Changing a helical minibinder against a manganese transport regulator

The target is a manganese transport regulator from Bacillota, possibly a single domain of it: MSGLTQSMENYLRCIHELSYANKGVRLTDLAEKMMVKKASANNAVMKLSRLGYCVQVKYGQIFLTDSGIEAVKAATGKHLIILKFLKDVLFVDEMTAEIETAKIEHHLSTSTVYAMHQLHSKLKNKPN

The starting binder has 63 residues: SERIKEIIAEIKEEYPNYEHPYEVAWFYIHNGKEFGFTDEEVAELKAAAAELERLIAEEEAAQ

This is the structural model for those sequences.
Amino acid sequence: MSGLTQSMENYLRCIHELSYANKGVRLTDLAEKMMVKKASANNAVMKLSRLGYCVQVKYGQIFLTDSGIEAVKAATGKHLIILKFLKDVLFVDEMTAEIETAKIEHHLSTSTVYAMHQLHSKLKNKPN
Amino acid sequence: SERIKEIIAEIKEEYPNYEHPYEVAWFYIHNGKEFGFTDEEVAELKAAAAELERLIAEEEAAQ
Repeated sequence: MSGLTQSMENYLRCIHELSYANKGVRLTDLAEKMMVKKASANNAVMKLSRLGYCVQVKYGQIFLTDSGIEAVKAATGKHLIILKFLKDVLFVDEMTAEIETAKIEHHLSTSTVYAMHQLHSKLKNKPN
Repeated sequence: SERIKEIIAEIKEEYPNYEHPYEVAWFYIHNGKEFGFTDEEVAELKAAAAELERLIAEEEAAQ
């Protein structure tokens, strides 16, 4: 497993969603959105900050760093590759593909996801 | 690099609506060391991702 744990990725994505228009994120809003205690959200923010993905500034607001934003974008890209493979190569219905992508994406190696994207592209370029 | 140009072309073809193509590019950028990409190849991917993101922002501003 390369990158963040599933839990840490979920916090990072939540901070990104709440960061709308470069607005700082309050710890209480993060805790509420994640449906966790404030102490748990604080521990997650401290871990993400140590990794360089976010910072807490004056008045306790949380901001993603450039590295944090880039990590969210990369995780979204991984999700999309898996989702489109299930839908377009395996012909899994939309709802099932969305559910199963979310369940498996943290268990697939980056090399597997790369192979999925490459196979999908080869199949689209094949005339058969 | 020829392999990077092919990856960028595949991303643009696979994700034509610009909602998410730069995010697929970021999967390659973020994991570039694992894929054995050179620093120049990563920079090429970053330029493509930035261009795609800029095009999406321009379209949203026009709407």

The site is mostly helical, formed by target residues around E70 to K84 and T110 to S121. The binder's second helix lies across it, with V24 against target L80 and I81 and F27 over target G77, while its first helix reaches target K84 and S121. All structures here are computed, so every effect on binding is a prediction rather than a measurement. Each step changes the binder and is compared with the reference, the best design up to that point.

Step 1 combines E10I and Y28A. E10 hydrogen-bonds to target Q118 and touches S121, while Y28 lies against target Y114 and H117 and hydrogen-bonds to H117 and Q118. The pair scores far below the start and cannot be placed reliably on the target. Losing a large ring along with those bonds is a plausible cause.

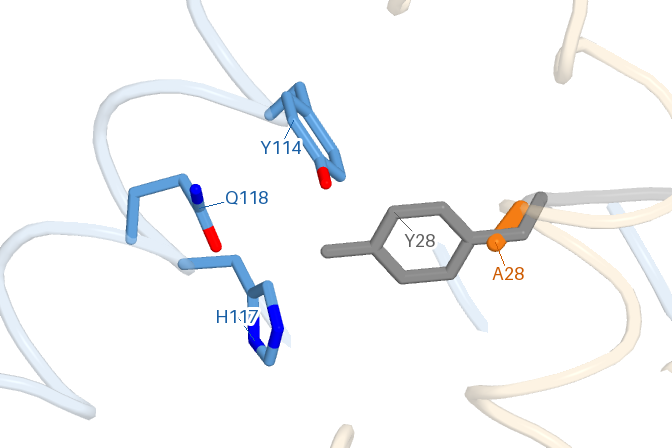
Y28A near target Y114, H117 and Q118, with the old side chain gray, the new one orange and the target residues blue. Dashes in these pictures mark polar contacts in a single prediction; the description keeps to bonds found in a majority of the models.

Step 2 makes H20E, where histidine only grazes target L80, and Y28F, which removes the hydroxyl from the ring beside target Y114, H117 and Q118. This is predicted to boost binding and becomes the reference. E20 now rests on L80, F28 keeps its contacts with Y114 and H117 without hydrogen bonds, and binder E10 picks up a bond to H117. The hydroxyl seems dispensable, though either change could supply the gain.

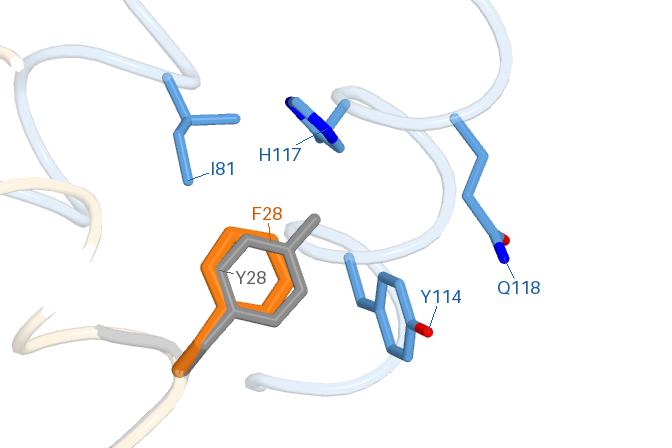
Y28F beside target I81, Y114, H117 and Q118.

In step 3, E20F replaces the glutamate on target L80, and E34R replaces one that hydrogen-bonds to target T110. The variant is far inferior by the score. No dependable binding arrangement emerges, so the contacts offer no explanation.

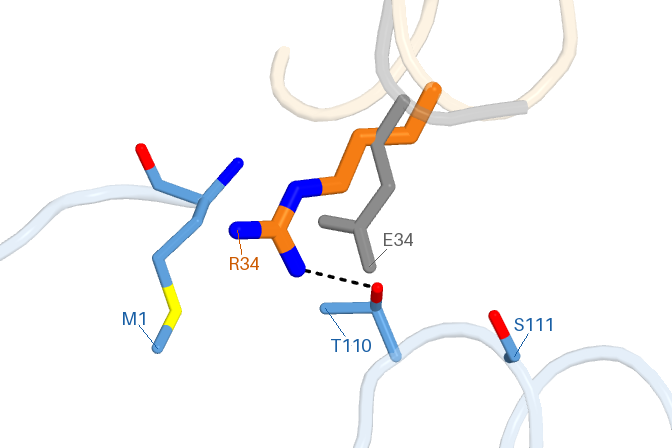
E34R with target M1, T110 and S111.

Step 4 pairs Y15F with F27I. Y15 reaches from a loop to target L80 and K84, and F27 sits among target G77, K78, I81, T110 and V113. Together they are predicted to be very damaging, and the binder's placement becomes uncertain. Glycine leaves a hollow on a helix surface, which a ring may fill better than a shorter, branched side chain.

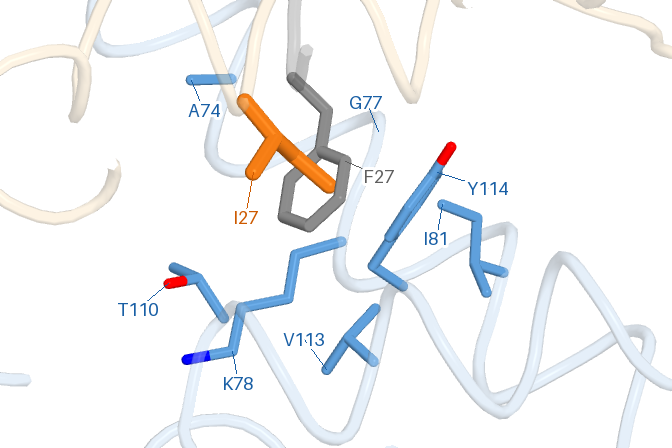
F27I among target G77, K78, I81, T110 and V113.

Step 5 is E10Q alone, at a glutamate that bonds to target H117 and touches S121. It scores below the reference. Glutamine bonds to S121 instead, and binder E14 loses contact with target H120, suggesting that the new bond is a poor trade.

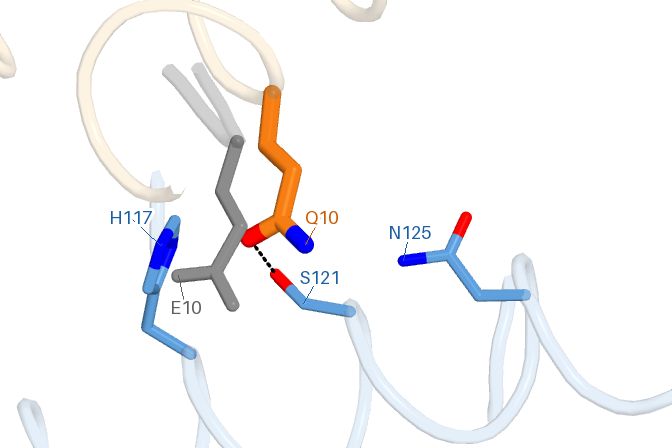
E10Q near target H117, S121 and N125.

Step 6 tries Y15V on the loop tyrosine lying against target L80 and K84. This is expected to hurt badly. Valine makes no lasting contact, and binder E14 loses target H120 and S121, although binder Y18 reaches target K84 and binder H30 reaches target E70. Valine is probably too short to span the gap from the loop.

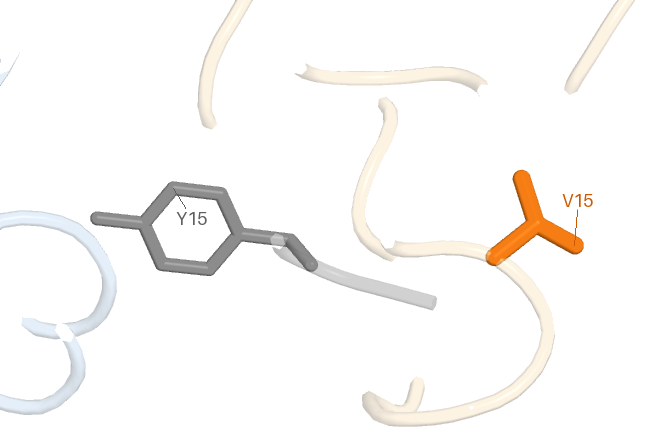
Y15V, with the old binder laid onto the new pose and no target residue near enough to draw.

Step 7 brings E10A, removing the side chain that meets target H117 and S121, and E13K, at a residue just brushing target K124 and N125. Predicted binding diminishes sharply. K13 gains a hydrogen bond to N125, but A10 hardly reaches the target and binder E14 loses its bond to S121. A peripheral bond apparently cannot cover those losses.

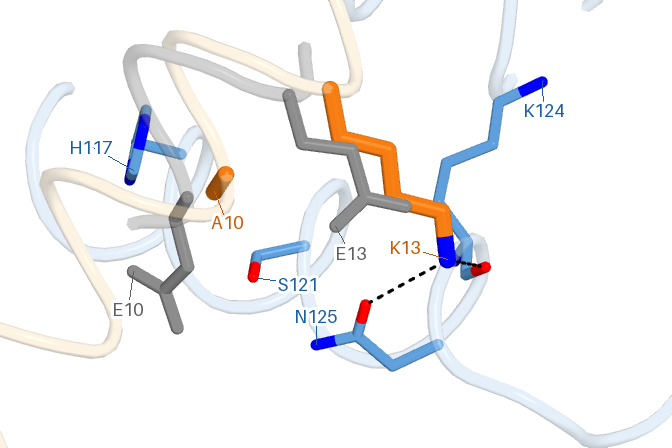
E10A and E13K with target H117, S121, K124 and N125.

Step 8 introduces E23P and F35L, where E23 touches target T76 and F35 touches target T110 and Y114. The result is inferior by the score. Both new residues keep those partners and P23 adds target L80, while binder E14 slips off target S121. The cost may lie in the backbone, since proline lacks the amide hydrogen that helices use for bonding.

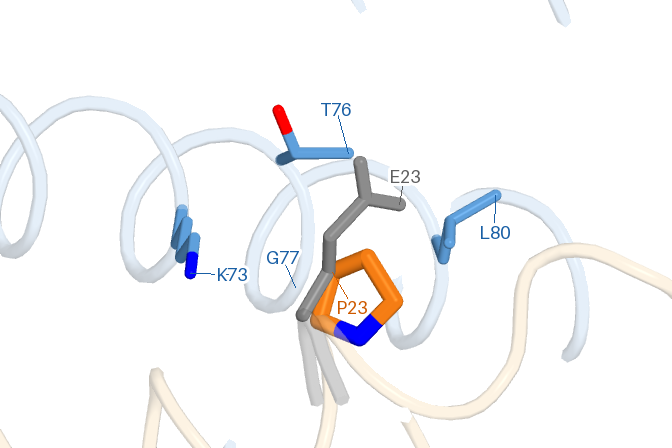
E23P beside target K73, T76, G77 and L80.

Step 9 makes E10F, exchanging the glutamate at target H117 and S121 for an aromatic ring. It is predicted to be advantageous and is carried forward. F10 spreads across target H117, H120, S121 and K124. Binder E14 leaves H120 and S121 for a salt bridge with K124, though it also nears the like-charged target D88. Broad packing seems to suit this patch better than the polar contacts of glutamate or glutamine.

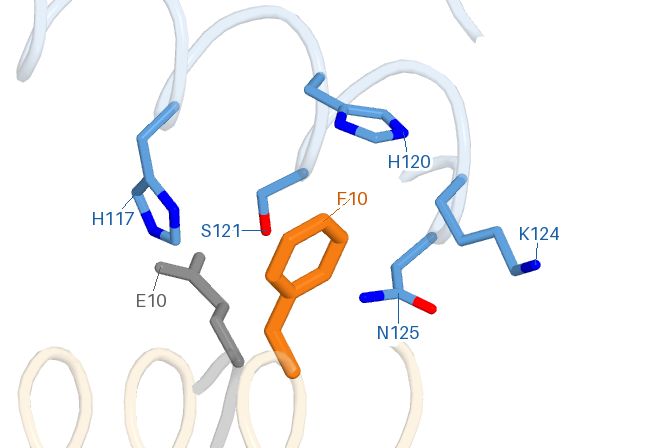
E10F with target H117, H120, S121 and K124.

Step 10 combines V24R, at the valine on target L80 and I81, with F35M, at the ring on target T110 and Y114. It scores far below the reference. R24 loses I81 and sits close to target K84, while M35 keeps only Y114. Charge repulsion and poorer nonpolar packing may both contribute.

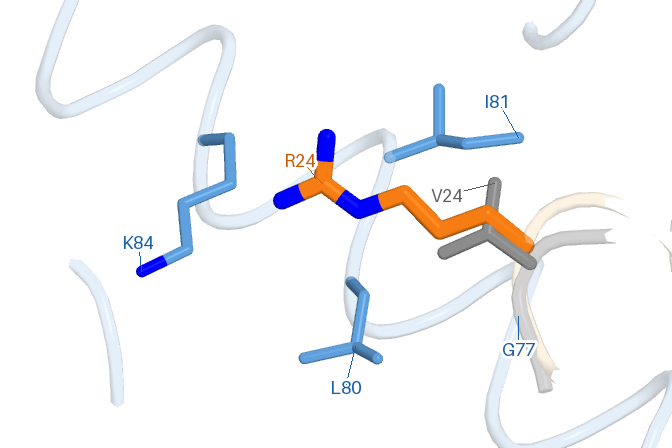
V24R near target G77, L80, I81 and K84.

Step 11 is F28I, at a ring now touching target I81, Y114 and H117. The change is predicted to diminish binding greatly. Isoleucine retains Y114 and H117 but misses I81, so being hydrophobic is probably insufficient here without the ring's reach and flat shape.

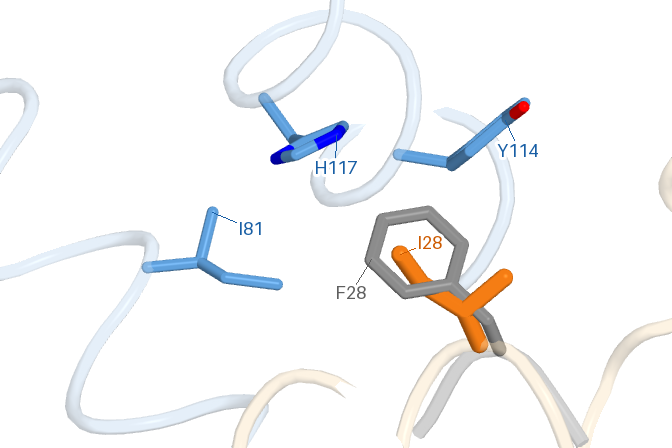
F28I beside target I81, Y114 and H117.

Step 12 makes E14Q and F27D. E14 has a backbone hydrogen bond with target K84 and a salt bridge with K124, and F27 covers the hollow around target G77 and I81. The pair is expected to hurt severely, and no trustworthy complex results. Burying a carboxylate in that hollow is likely costly, and losing the salt bridge may add to it.

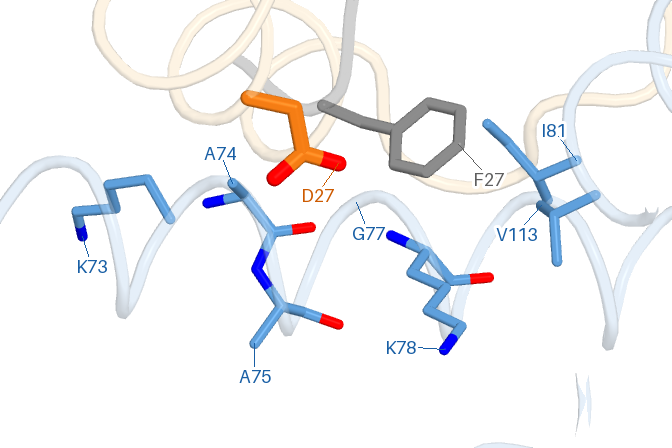
F27D, with the variant laid onto the earlier design's pose near target G77, K78, I81 and V113.

Step 13 tests Y15F by itself, removing the hydroxyl from the ring on target L80 and K84. It is predicted to be tolerated, scoring about level with the reference, which keeps Y15. Phenylalanine touches the same residues, so the ring appears to do the work. This also points to F27I as the likelier problem in step 4, although the background differs.

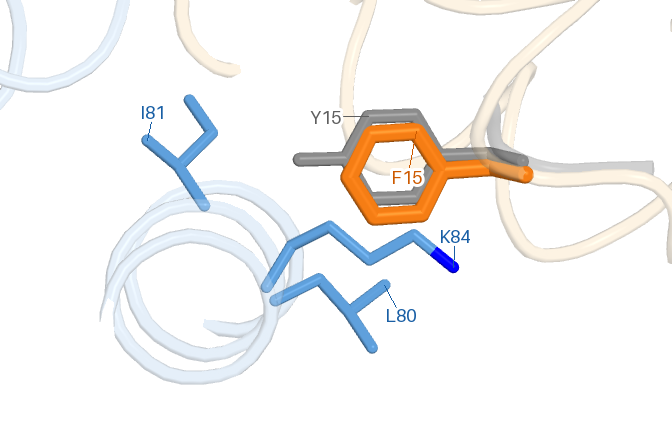
Y15F with target L80, I81 and K84.

Step 14 joins F10Y, at the ring spanning target H117, H120, S121 and K124, with E20P, at the glutamate on target L80. By the score, this is far inferior. Y10 hydrogen-bonds to H120 but loses K124, and P20 scarcely meets L80. Reduced packing or proline's effect on the helix could be responsible, and the two changes cannot be separated.

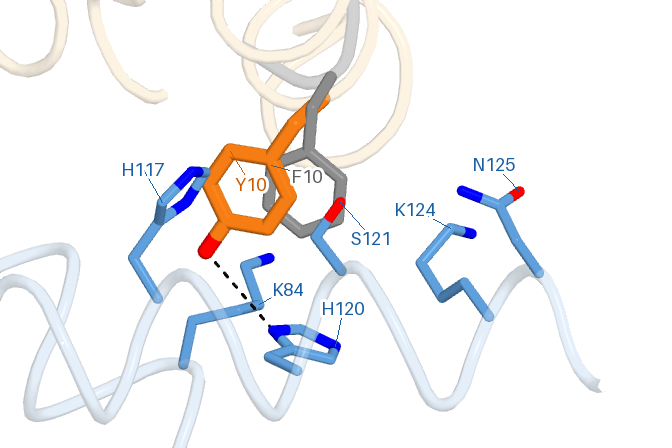
F10Y near target H117, H120, S121 and K124.

In step 15, Y15R replaces the ring on target L80 and K84, and F28D the ring on target I81, Y114 and H117. The combination is predicted to be highly damaging. R15 finds no stable partner, D28 only skims Y114, and the binder shifts, taking F10 off its patch. These charged residues seem unable to anchor it as the rings do.

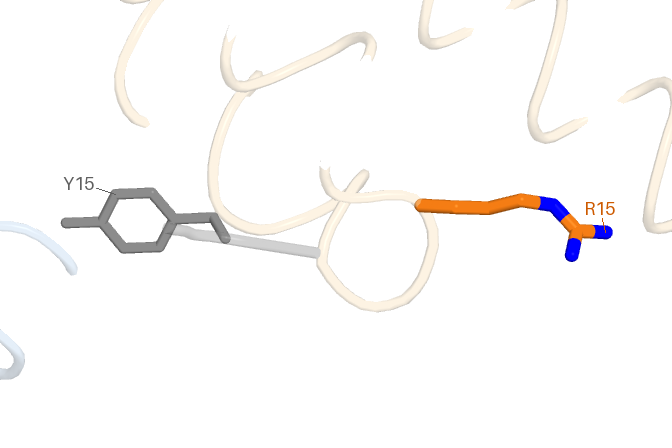
Y15R, with the old binder overlaid on the new pose and no target residue within drawing range.

Step 16 makes P21Q, at a position with no consistent target contact, and H30F, where histidine rests on target A71 and A74. The design is superior by the score and becomes the reference. Q21 still has no regular partner, while F30 keeps both alanines and adds target Y53. A nonpolar ring plausibly suits that surface, but removing a helical proline may help too.

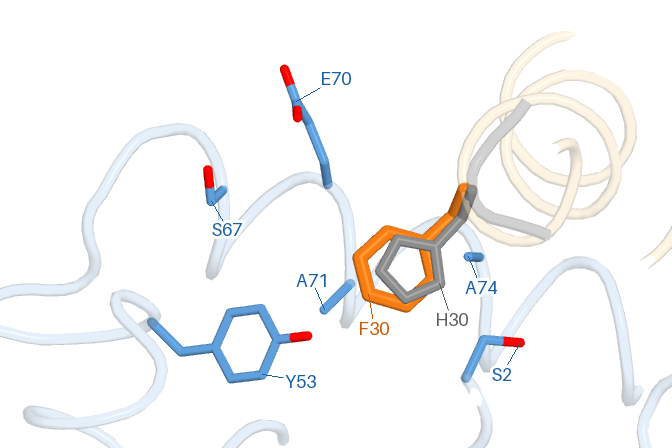
H30F among target Y53, E70, A71 and A74.

Step 17 pairs F10N, at the ring on target H117, H120 and S121, with F27T, in the hollow over target G77. It scores far below the reference. N10 keeps only S121. T27 bonds to the backbone of target A74 and K78 but no longer reaches T110 or V113. The new bonds apparently do not repay the lost aromatic surface.

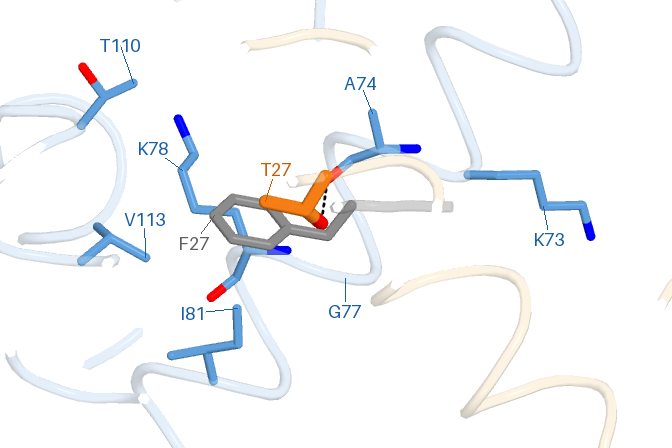
F27T with target A74, G77, K78, I81, T110 and V113.

Step 18 tries E14R and F28Y. E14 engages target K84 and K124 close to D88, and F28 touches target I81, Y114 and H117. Binding is predicted to diminish steeply. R14 holds no regular contact, Y28 bonds to H117 but loses I81, and the binder moves, pulling F10 off its patch. Arginine between two target lysines may be unfavorable, though the hydroxyl could share the blame.

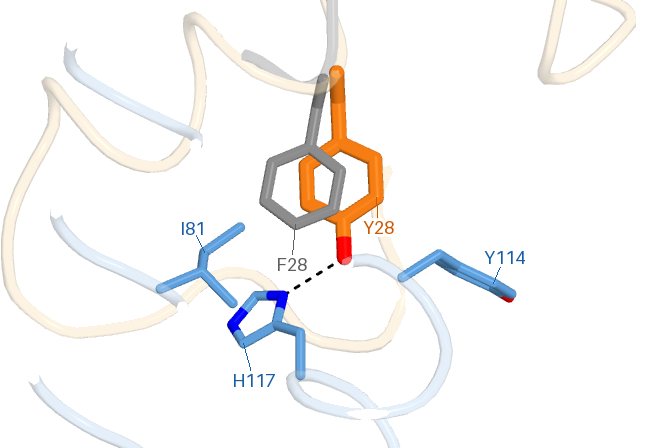
F28Y beside target I81, Y114 and H117.

Step 19 is Y15K, at the ring on target L80 and K84. It is expected to hurt greatly. Lysine settles on no target residue, and binder E14 loses its backbone bond to K84, despite a new salt bridge from binder E20 to that lysine. A flexible positive side chain is probably a poor substitute for a ring next to K84.

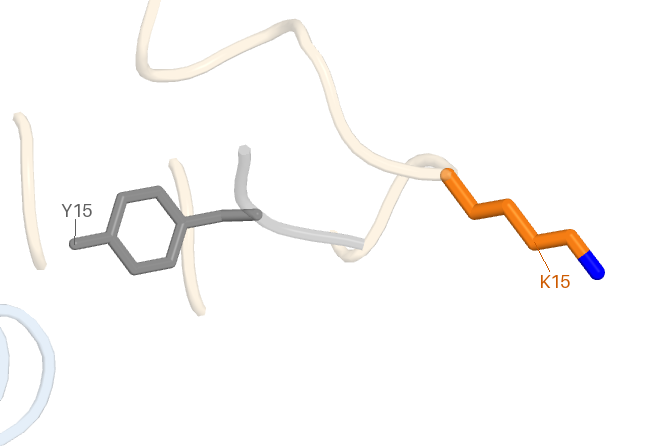
Y15K, with the old binder superposed on the new pose and no target residue close enough to show.

The best design overall comes from step 16 and carries E10F, H20E, P21Q, Y28F and H30F. It scores far above the start, and its interface is modeled with confidence: SERIKEIIAFIKEEYPNYEEQYEVAWFFIFNGKEFGFTDEEVAELKAAAAELERLIAEEEAAQ

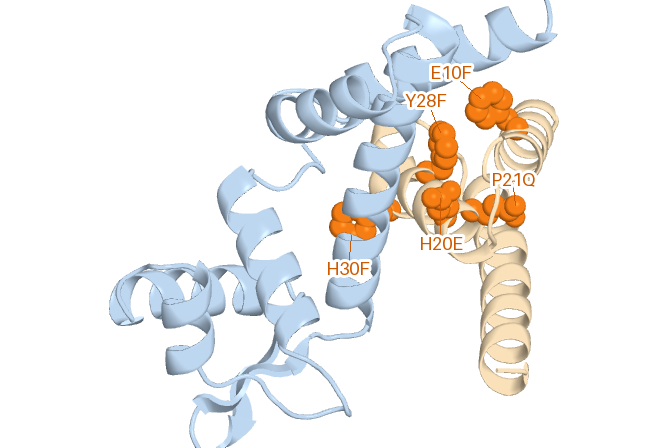
The whole final complex, with the target pale blue, the binder pale orange and the side chains that differ from the start as orange spheres.

The predictions favor a binder that presents aromatic rings across the site: F27 over target G77, F28 against target I81, Y114 and H117, F10 along target H117, H120 and S121, and tyrosine or phenylalanine at position 15 on target L80 and K84. Single changes support positions 10, 15 and 28. The case for F27 rests on paired changes, as do those for F30 near target Y53, a compact nonpolar V24 on target L80 and I81, and F35 on target T110 and Y114.

Around that core, the favored design keeps binder glutamates, with E14 by target K84 and K124, E20 on target L80 and E34 bonded to target T110. The predictions argue against shrinking the central rings, replacing them with charges, or putting positive side chains near target K84, and more tentatively against prolines in the binder's second helix. An extra hydrogen bond is not expected to help when it comes at the expense of packing.